Side-chain replacements in an antibody Fv modelled against ferredoxin

The target is ferredoxin, with the sequence: MKIIHSVEKCIGCGLCASICPDFWEMEDNDNKAHLKGQKSETEEEKEIIEESCAKEAAESCPVQAIEIL

The starting Fv, numbered sequentially along each chain, is: VH: EVQLQESGPGLVKPSQSLSLTCTVTGYTNGPIINWNWLRQLPGNKLEWMGYILAKDVTRYNPSLKRRISITRDTSKNQFFLQLNSVTTEDTATYYCARGIIRGSIIIQYWGQGTSVTVSS VL: DIQMTQTTSSLSASLGDRVTISCRASQDIGKLLNWYQQKPDGTVKLLIYYASNLQSGVPSRFSGSGSGTDYSLTISNLDQDDIATYFCQQTKSIPLTFGGGTKLEIK

A model of the two together, with the target as the first chain:
């Protein structure tokens, strides 16, 4: 399964990085959340074996910037 | 029921640091709970200063980012504001508040506010 | 930063009246907007979130509406307890920003 994160939609609230620090980190340069190690301005993807904390992060995102496919 | 109370000095000299404590009764943390500092400047100007989330993730107003630090002590049900290098323009009423991030960022419960004057 | 404008800084009305307080965002905020009440003693209370959702414990004579850049708070059947300053706040982007407030007085 795959995480899709829309950096464009991200408002920088920090919630996904708080719920799911395994997958997300906050970036100081653009004040947005990113999948760890990524710096895209538009969209990021990560293959995962299990949802783990990513499901709660996706459900809680106030701008629905996270999908799990 | 959640209650919040600000405490700290009411007078700070320019170039020093402002330190405030928010004491929370009925403290319940969780992944979607955020702990905010806000201030009301002269002329009814409410300004969001920042918040701290679970696992100490912080978000700050960019206008304050070089000077602000928000921390918490869960063992005492407290969170803290430090604002460095203050000027007379930091004179305001300061509020702490508990919010929630669920479909929106919502600041639900506010403290009473504490007046801070920055003056020589 | 998203600027929030409340062009009416003060408003005077009678008990039982219906008033509408306006708020305009500098860009589309997608209903990510809250309303707060600040009493004269400085106490602040959330009234409305997500433009139109009534916070628990708030009387149903308060209502919110709007979309895009234009939002309103309506207070029906004005009561003495409604003497306060009302602020809108956008939550579309950080920094979270407030309107300048509308002070309501009752004659």
């Amino acid at each position: 399964m795959k995480i899709i994160h829309s950096v464009e939609k991200c408002i920088g609230c920090g919630l996904c990085a708080s719920i799911c620090p395994d997958f997300w980190e906050m970036e100081d340069n653009d004040n947005k959340a990113h999948l760890k190690g990524q710096k895209s301005e538009t969209e990021e993807e990560k293959e995962i074996i299990e949802e783990s904390c990513a499901k709660e992060a996706a459900e809680s995102c106030p701008v629905q910037a996270i999908e799990i496919l | 029921e959640v209650q919040l109370q600000e405490s700290g000095p009411g007078l700070v000299k320019p170039s020093q640091s402002l330190s405030l404590t928010c004491t929370v009764t009925g403290y319940t943390n969780g992944p979607i709970i955020n702990w905010n500092w806000l201030r009301q400047l002269p002329g009814n100007k409410l300004e969001w200063m920042g918040y701290i989330l679970a696992k100490d993730v912080t978000r700050y107003n960019p206008s304050l980012k070089r000077r602000i630090s928000i921390t918490r002590d869960t063992s005492k049900n407290q969170f803290f504001l430090q604002l460095n290098s203050v000027t007379t323009e930091d004179t305001a009423t300061y509020y702490c508040a508990r919010g929630i991030i669920r479909g929106s960022i919502i600041i639900q419960y506010w403290g009473q506010g504490t007046s801070v004057t920055v003056s020589s | 930063d998203i600027q929030m404008t409340q062009t009416t800084s003060s408003l005077s009305a009678s008990l039982g009246d219906r008033v509408t307080i306006s708020c305009r965002a500098s860009q589309d905020i997608g209903k990510l907007l809250n309303w707060y009440q600040q009493k004269p003693d400085g106490t602040v209370k959330l009234l409305i979130y997500y433009a139109s959702n009534l916070q628990s414990g708030v009387p149903s004579r308060f209502s919110g509406s709007g979309s895009g850049t234009d939002y309103s708070l309506t207070i029906s059947n004005l009561d003495q307890d409604d003497i306060a300053t009302y602020f809108c706040q956008q939550t579309k982007s950080i920094p979270l920003t407030f309107g300048g407030g509308t002070k309501l007085e009752i004659k």

All structures here are predicted, and the binding outcomes are computed from their interfaces rather than measured.

The first design carries light K92G, in CDR-L3, where the lysine only grazes target I11. Predicted affinity is greatly improved. The glycine is just as marginal to I11, but light I94 now packs against target N31, while heavy R59 loses its packing on target G14. Removing a long side chain may let the loop settle against the target, although the contacts hardly explain so large a gain. This design becomes the current lead.

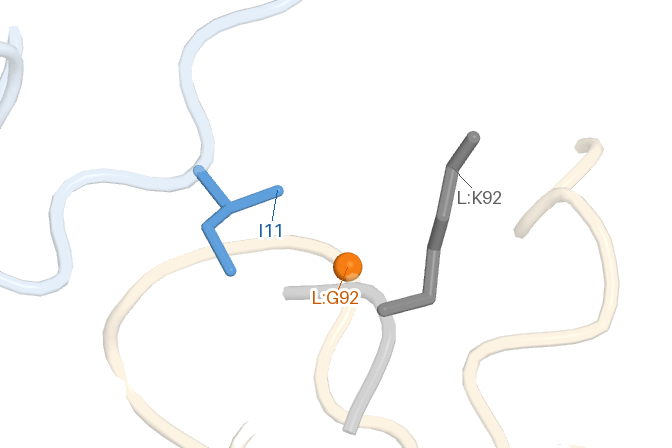
Light K92G beside target I11, with the old side chain in gray, the new one in orange and target residues in blue. In every panel, a dashed line is a polar contact in that particular model; the text goes by what most predictions agree on, which may be fewer bonds.

The next design combines heavy K55T + R59S in CDR-H2. K55 skims target S18 and I19, while R59 hydrogen-bonds to the target G12 backbone and to N31 and packs against C13 and M26. With this pair, engagement will likely be severely impaired. T55 gains a hydrogen bond and packing with target S18, but S59 scarcely reaches G12 and C13. Heavy I32, I101 and I105 also lose packing, despite gains at heavy V57, K65 and G103. Losing the arginine's reach is a plausible cause, though neither replacement is tested alone. The pair is dropped.

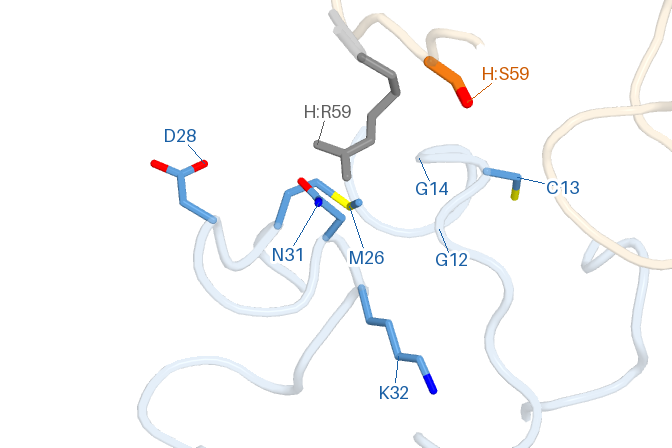
Heavy R59S with target G12, C13, G14, M26, D28, N31 and K32.

Heavy I32M alters a CDR-H1 residue that rests on target L15. Relative to the current lead, the modelled association is essentially unchanged. Methionine keeps the L15 contact and extends to target S60, so one nonpolar side chain appears to serve about as well as the other. Isoleucine stays.

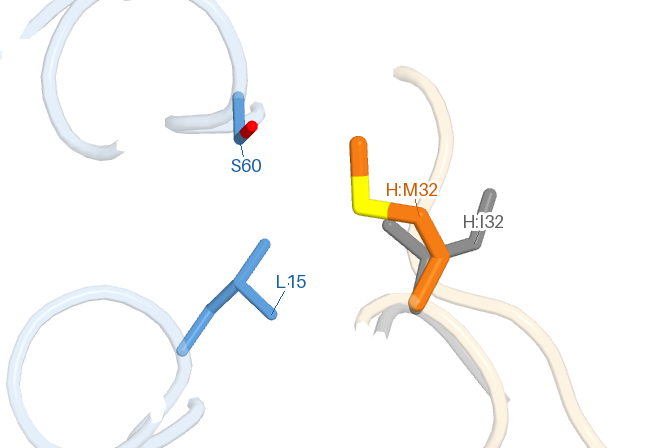
Heavy I32M with target L15 and S60.

Heavy L53G removes a CDR-H2 side chain that lies against target G14 and helical S18. It yields a binder predicted to grip far less firmly. The complex cannot be modelled with confidence, so no new contacts can be described. Target G14 has no side chain, and the leucine probably supplies the bulk that covers this exposed backbone. L53 is retained.

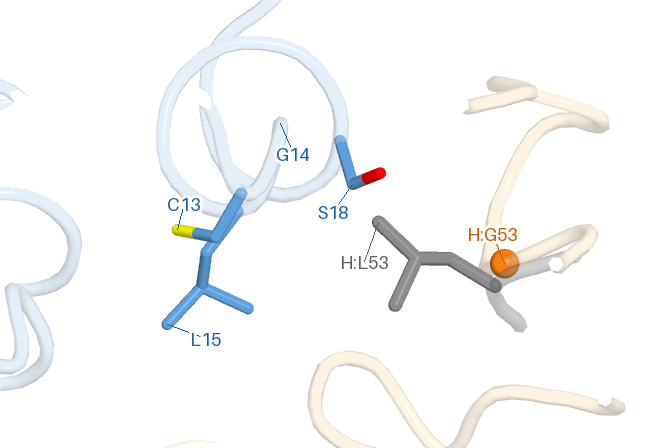
Heavy L53G with target C13, G14, L15 and S18.

In CDR-H3, heavy G103E replaces a glycine at the fringe of target P62. The replacement is computed to make the Fv bind better. Glutamate remains at that fringe and forms no new hydrogen bond or salt bridge with the target, so the contacts leave the gain unexplained. E103 joins light G92 in the current lead.

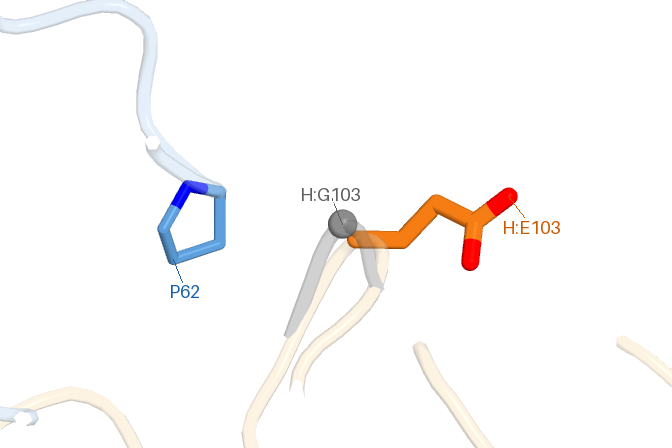
Heavy G103E beside target P62.

Light K31S changes a CDR-L1 lysine that has no persistent contact with the target. Predicted affinity is about the same. Serine makes no lasting contact either, consistent with a position outside the interface, and the replacement is not carried forward.

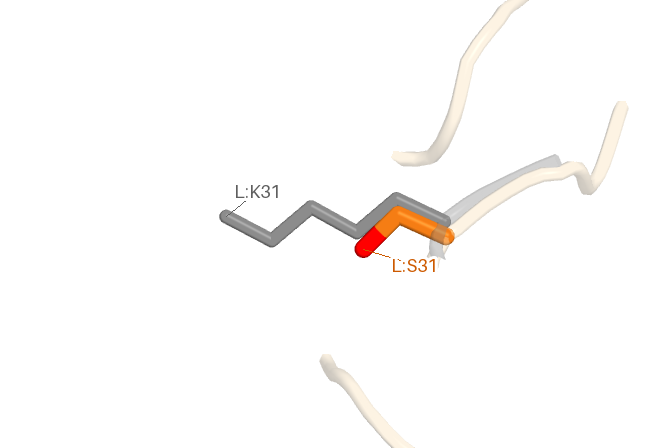
Light K31S, with no target residue near enough to be drawn.

Heavy A54Q enlarges a CDR-H2 residue that brushes target S18. If the binder takes it on, engagement is expected to be impaired. Q54 hydrogen-bonds to S18 through its own backbone, an interaction that needs no glutamine side chain. The added bulk may suit the loop poorly, but the contacts show no clear cause. Alanine remains.

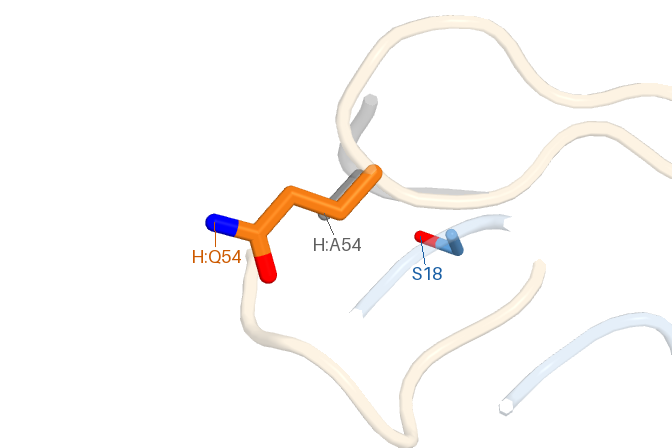
Heavy A54Q beside target S18.

Heavy Y51F + R59V changes the CDR-H2 residues that meet target C13. Y51 packs on that cysteine and hydrogen-bonds to its backbone, while R59 bonds to target G12 and N31 and lies against C13 and M26. The pair weakens the predicted association. F51 keeps the packing but lacks the hydroxyl needed for the bond, and V59 only skirts target G12, C13, G14 and M26. Heavy K65 picks up a hydrogen bond to N31. The exposed target backbone probably needs polar partners, although the loss cannot be divided between the replacements. Neither is kept.

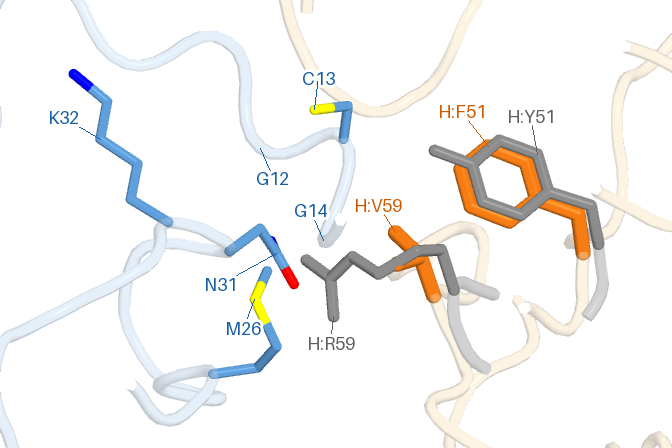
Heavy Y51F + R59V with target G12, C13, G14, M26, N31 and K32.

Heavy I32R + V57L replaces the isoleucine on target L15 and a CDR-H2 valine that packs on target S18. The resulting binder grips more firmly in the prediction. R32 leaves L15 to pack on target S60 and hydrogen-bond to its backbone, while L57 spreads across target G14, A17, S18 and M26. Arginine can donate to an exposed carbonyl, and leucine reaches nonpolar surface that valine misses, so either or both may contribute. Both enter the current lead.

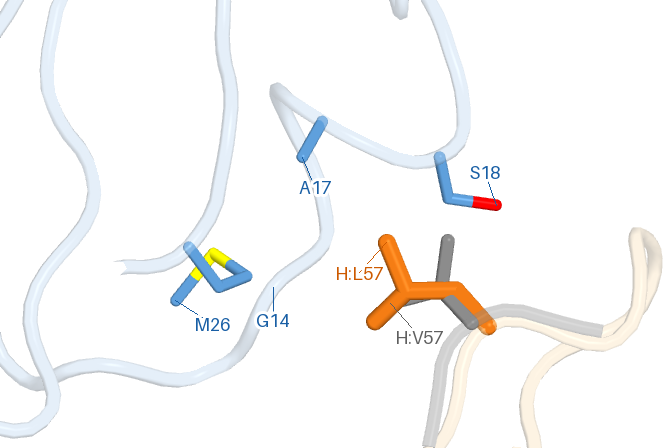
Heavy V57L with target G14, A17, S18 and M26.

Heavy Y51L, on its own, replaces the tyrosine that packs on target C13 and bonds to its backbone. It is predicted to make the Fv bind worse. Leucine holds no steady contact with the target, and heavy L57 slips off target G14. The site appears to need the length of the aromatic ring and perhaps its hydroxyl too. Y51 stays.

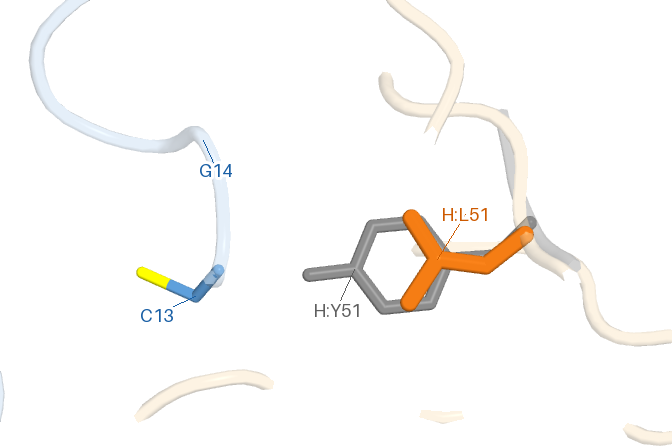
Heavy Y51L with target C13 and G14.

Heavy Y51L + R59Q pairs that same replacement with a change to the arginine spanning target G12, C13, M26 and N31. Computed affinity is severely compromised. L51 hardly meets C13, and Q59 preserves the hydrogen bonds to G12 and N31 but not the packing on C13 and M26. Heavy K65 gains a bond to N31, while heavy I105 loses target I11. The drop exceeds that of Y51L alone, suggesting that arginine's long side chain matters for packing as well as hydrogen bonding. The current lead stands.

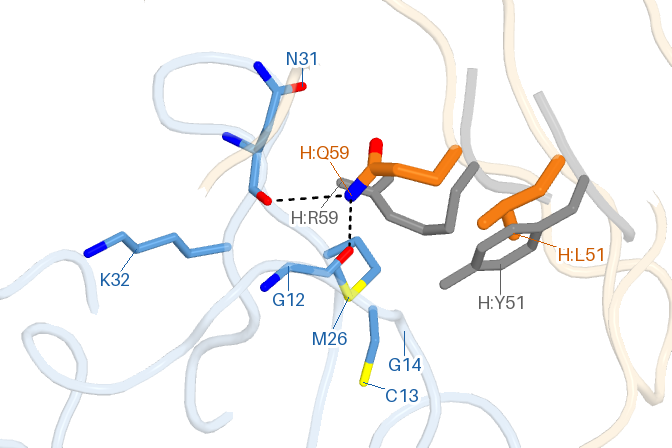
Heavy Y51L + R59Q with target G12, C13, G14, M26, N31 and K32.

Heavy L57I + E103L changes the leucine covering target G14, A17, S18 and M26 and the glutamate near target P62. Engagement will likely be impaired. I57 retains only A17 and S18, and L103 stays peripheral to P62. Like valine, isoleucine branches close to the backbone, which may limit its reach, but loss of the glutamate could also be responsible. The pair is discarded.

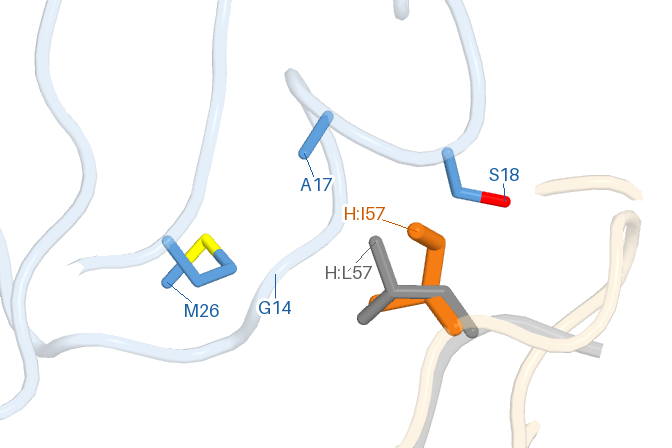
Heavy L57I with target G14, A17, S18 and M26.

Light S93G trims a CDR-L3 serine in glancing contact with target I11. It does not appreciably alter the modelled association. Glycine makes the same slight contact, so the hydroxyl seems to contribute little. The current lead keeps serine.

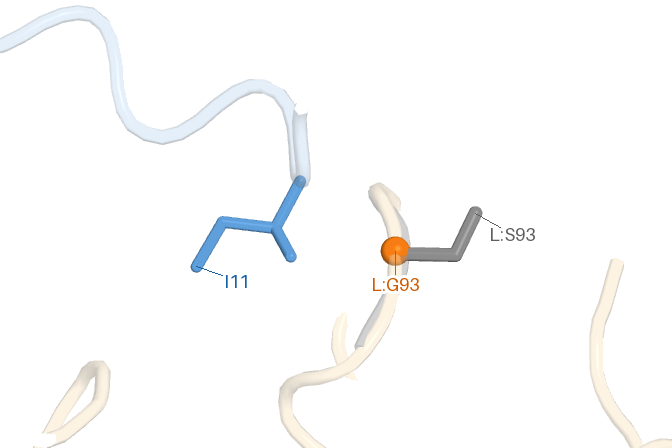
Light S93G beside target I11.

Heavy R32L + light G92L replaces the arginine bonded to the target S60 backbone and the glycine bordering target I11. This yields a binder expected to grip less firmly. Heavy L32 returns to target L15 and gives up S60, while light L92 gains nothing on I11. Heavy L57 loses target G14, and light I94 loses target G12. The missing hydrogen bond, renewed bulk in CDR-L3 or both could account for the result. Neither replacement is adopted.

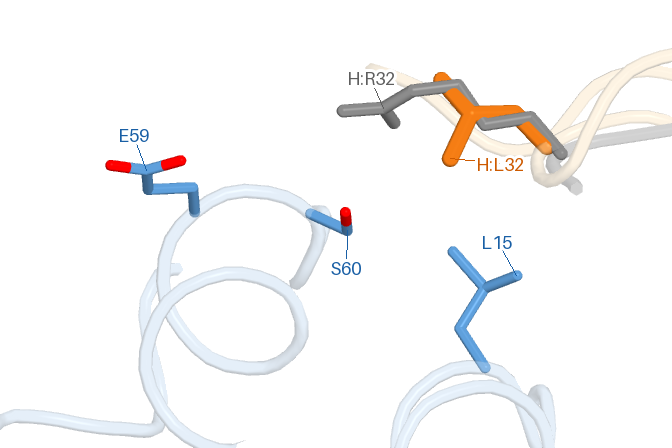
Heavy R32L with target L15, E59 and S60.

Heavy I101F + light G92S changes a CDR-H3 isoleucine seated against target C13, L15 and P62, along with the glycine beside target I11. The Fv is computed to bind worse. Heavy F101 keeps the same partners, and light S92 only grazes target C10 and I11. Heavy R32 moves its hydrogen bond from the backbone of target S60 to that of E59, and heavy L53 loses target G14. The larger ring may displace its neighbours, or light position 92 may disfavor even a small side chain. The current lead is unchanged.

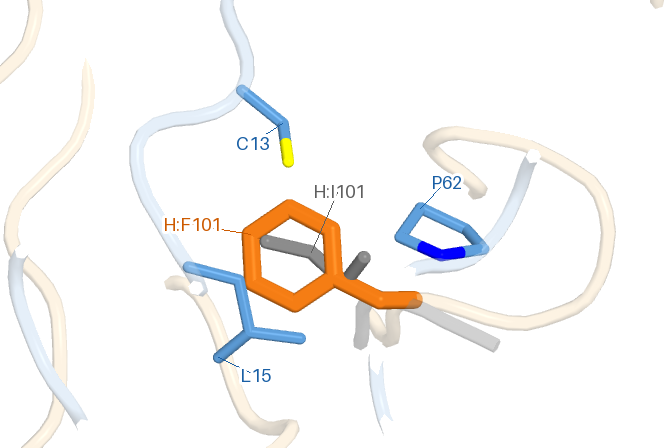
Heavy I101F with target C13, L15 and P62.

Heavy L53I exchanges the leucine on target G14 and S18 for its isomer. Predicted affinity is essentially unaltered. Isoleucine covers the same residues, and heavy A54 adds a backbone hydrogen bond to S18. Together with the glycine result, this suggests that nonpolar bulk matters more here than exact branching. Leucine is kept.

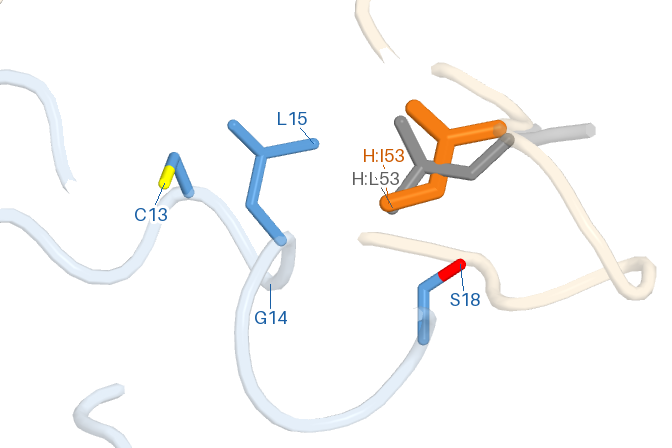
Heavy L53I with target C13, G14, L15 and S18.

The best design overall carries light K92G and heavy I32R + V57L + G103E. Its interface is modelled with confidence, and it is predicted to bind far better than the starting Fv.

Its sequence is: VH: EVQLQESGPGLVKPSQSLSLTCTVTGYTNGPRINWNWLRQLPGNKLEWMGYILAKDLTRYNPSLKRRISITRDTSKNQFFLQLNSVTTEDTATYYCARGIIRESIIIQYWGQGTSVTVSS VL: DIQMTQTTSSLSASLGDRVTISCRASQDIGKLLNWYQQKPDGTVKLLIYYASNLQSGVPSRFSGSGSGTDYSLTISNLDQDDIATYFCQQTGSIPLTFGGGTKLEIK

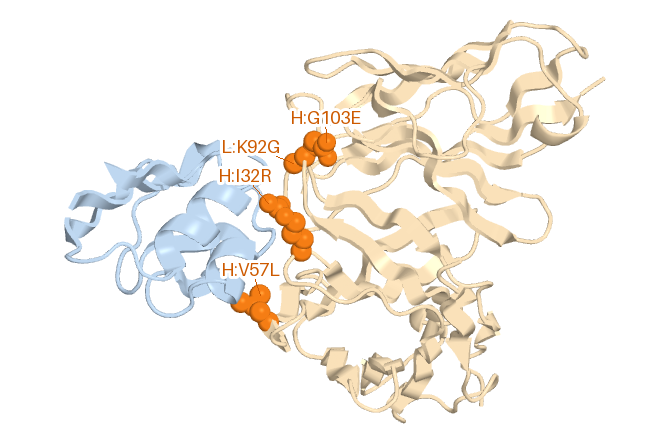
The final complex, with the target in pale blue, the binder in pale orange and side chains that differ from the start as orange spheres.

Against this ferredoxin, the predictions favor long side chains that both pack on the target's I11 to G14 loop and hydrogen-bond to its backbone, namely tyrosine at heavy 51 and arginine at heavy 59. They favor leucine or isoleucine at heavy 53 over target G14 and S18. Leucine at heavy 57, extending to target A17 and M26, and arginine at heavy 32, reaching target S60, are favored as a pair. Heavy I101 and I105 supply aliphatic packing across target I11, C13, L15 and P62, light I94 rests on target G12 and N31, and framework heavy K65 forms a salt bridge with target D28, though these last three binder positions are never varied.

At the edge of the interface, the predictions prefer glycine at light 92 and glutamate at heavy 103, for reasons the contacts do not settle, and they tolerate the changes tried at light 31 and 93. They disfavor shortening heavy 51 or 59, stripping the side chain from heavy 53 and placing glutamine at heavy 54. On the weaker evidence of paired replacements, they also disfavor isoleucine at heavy 57, phenylalanine at heavy 101 and restoring a side chain at light 92.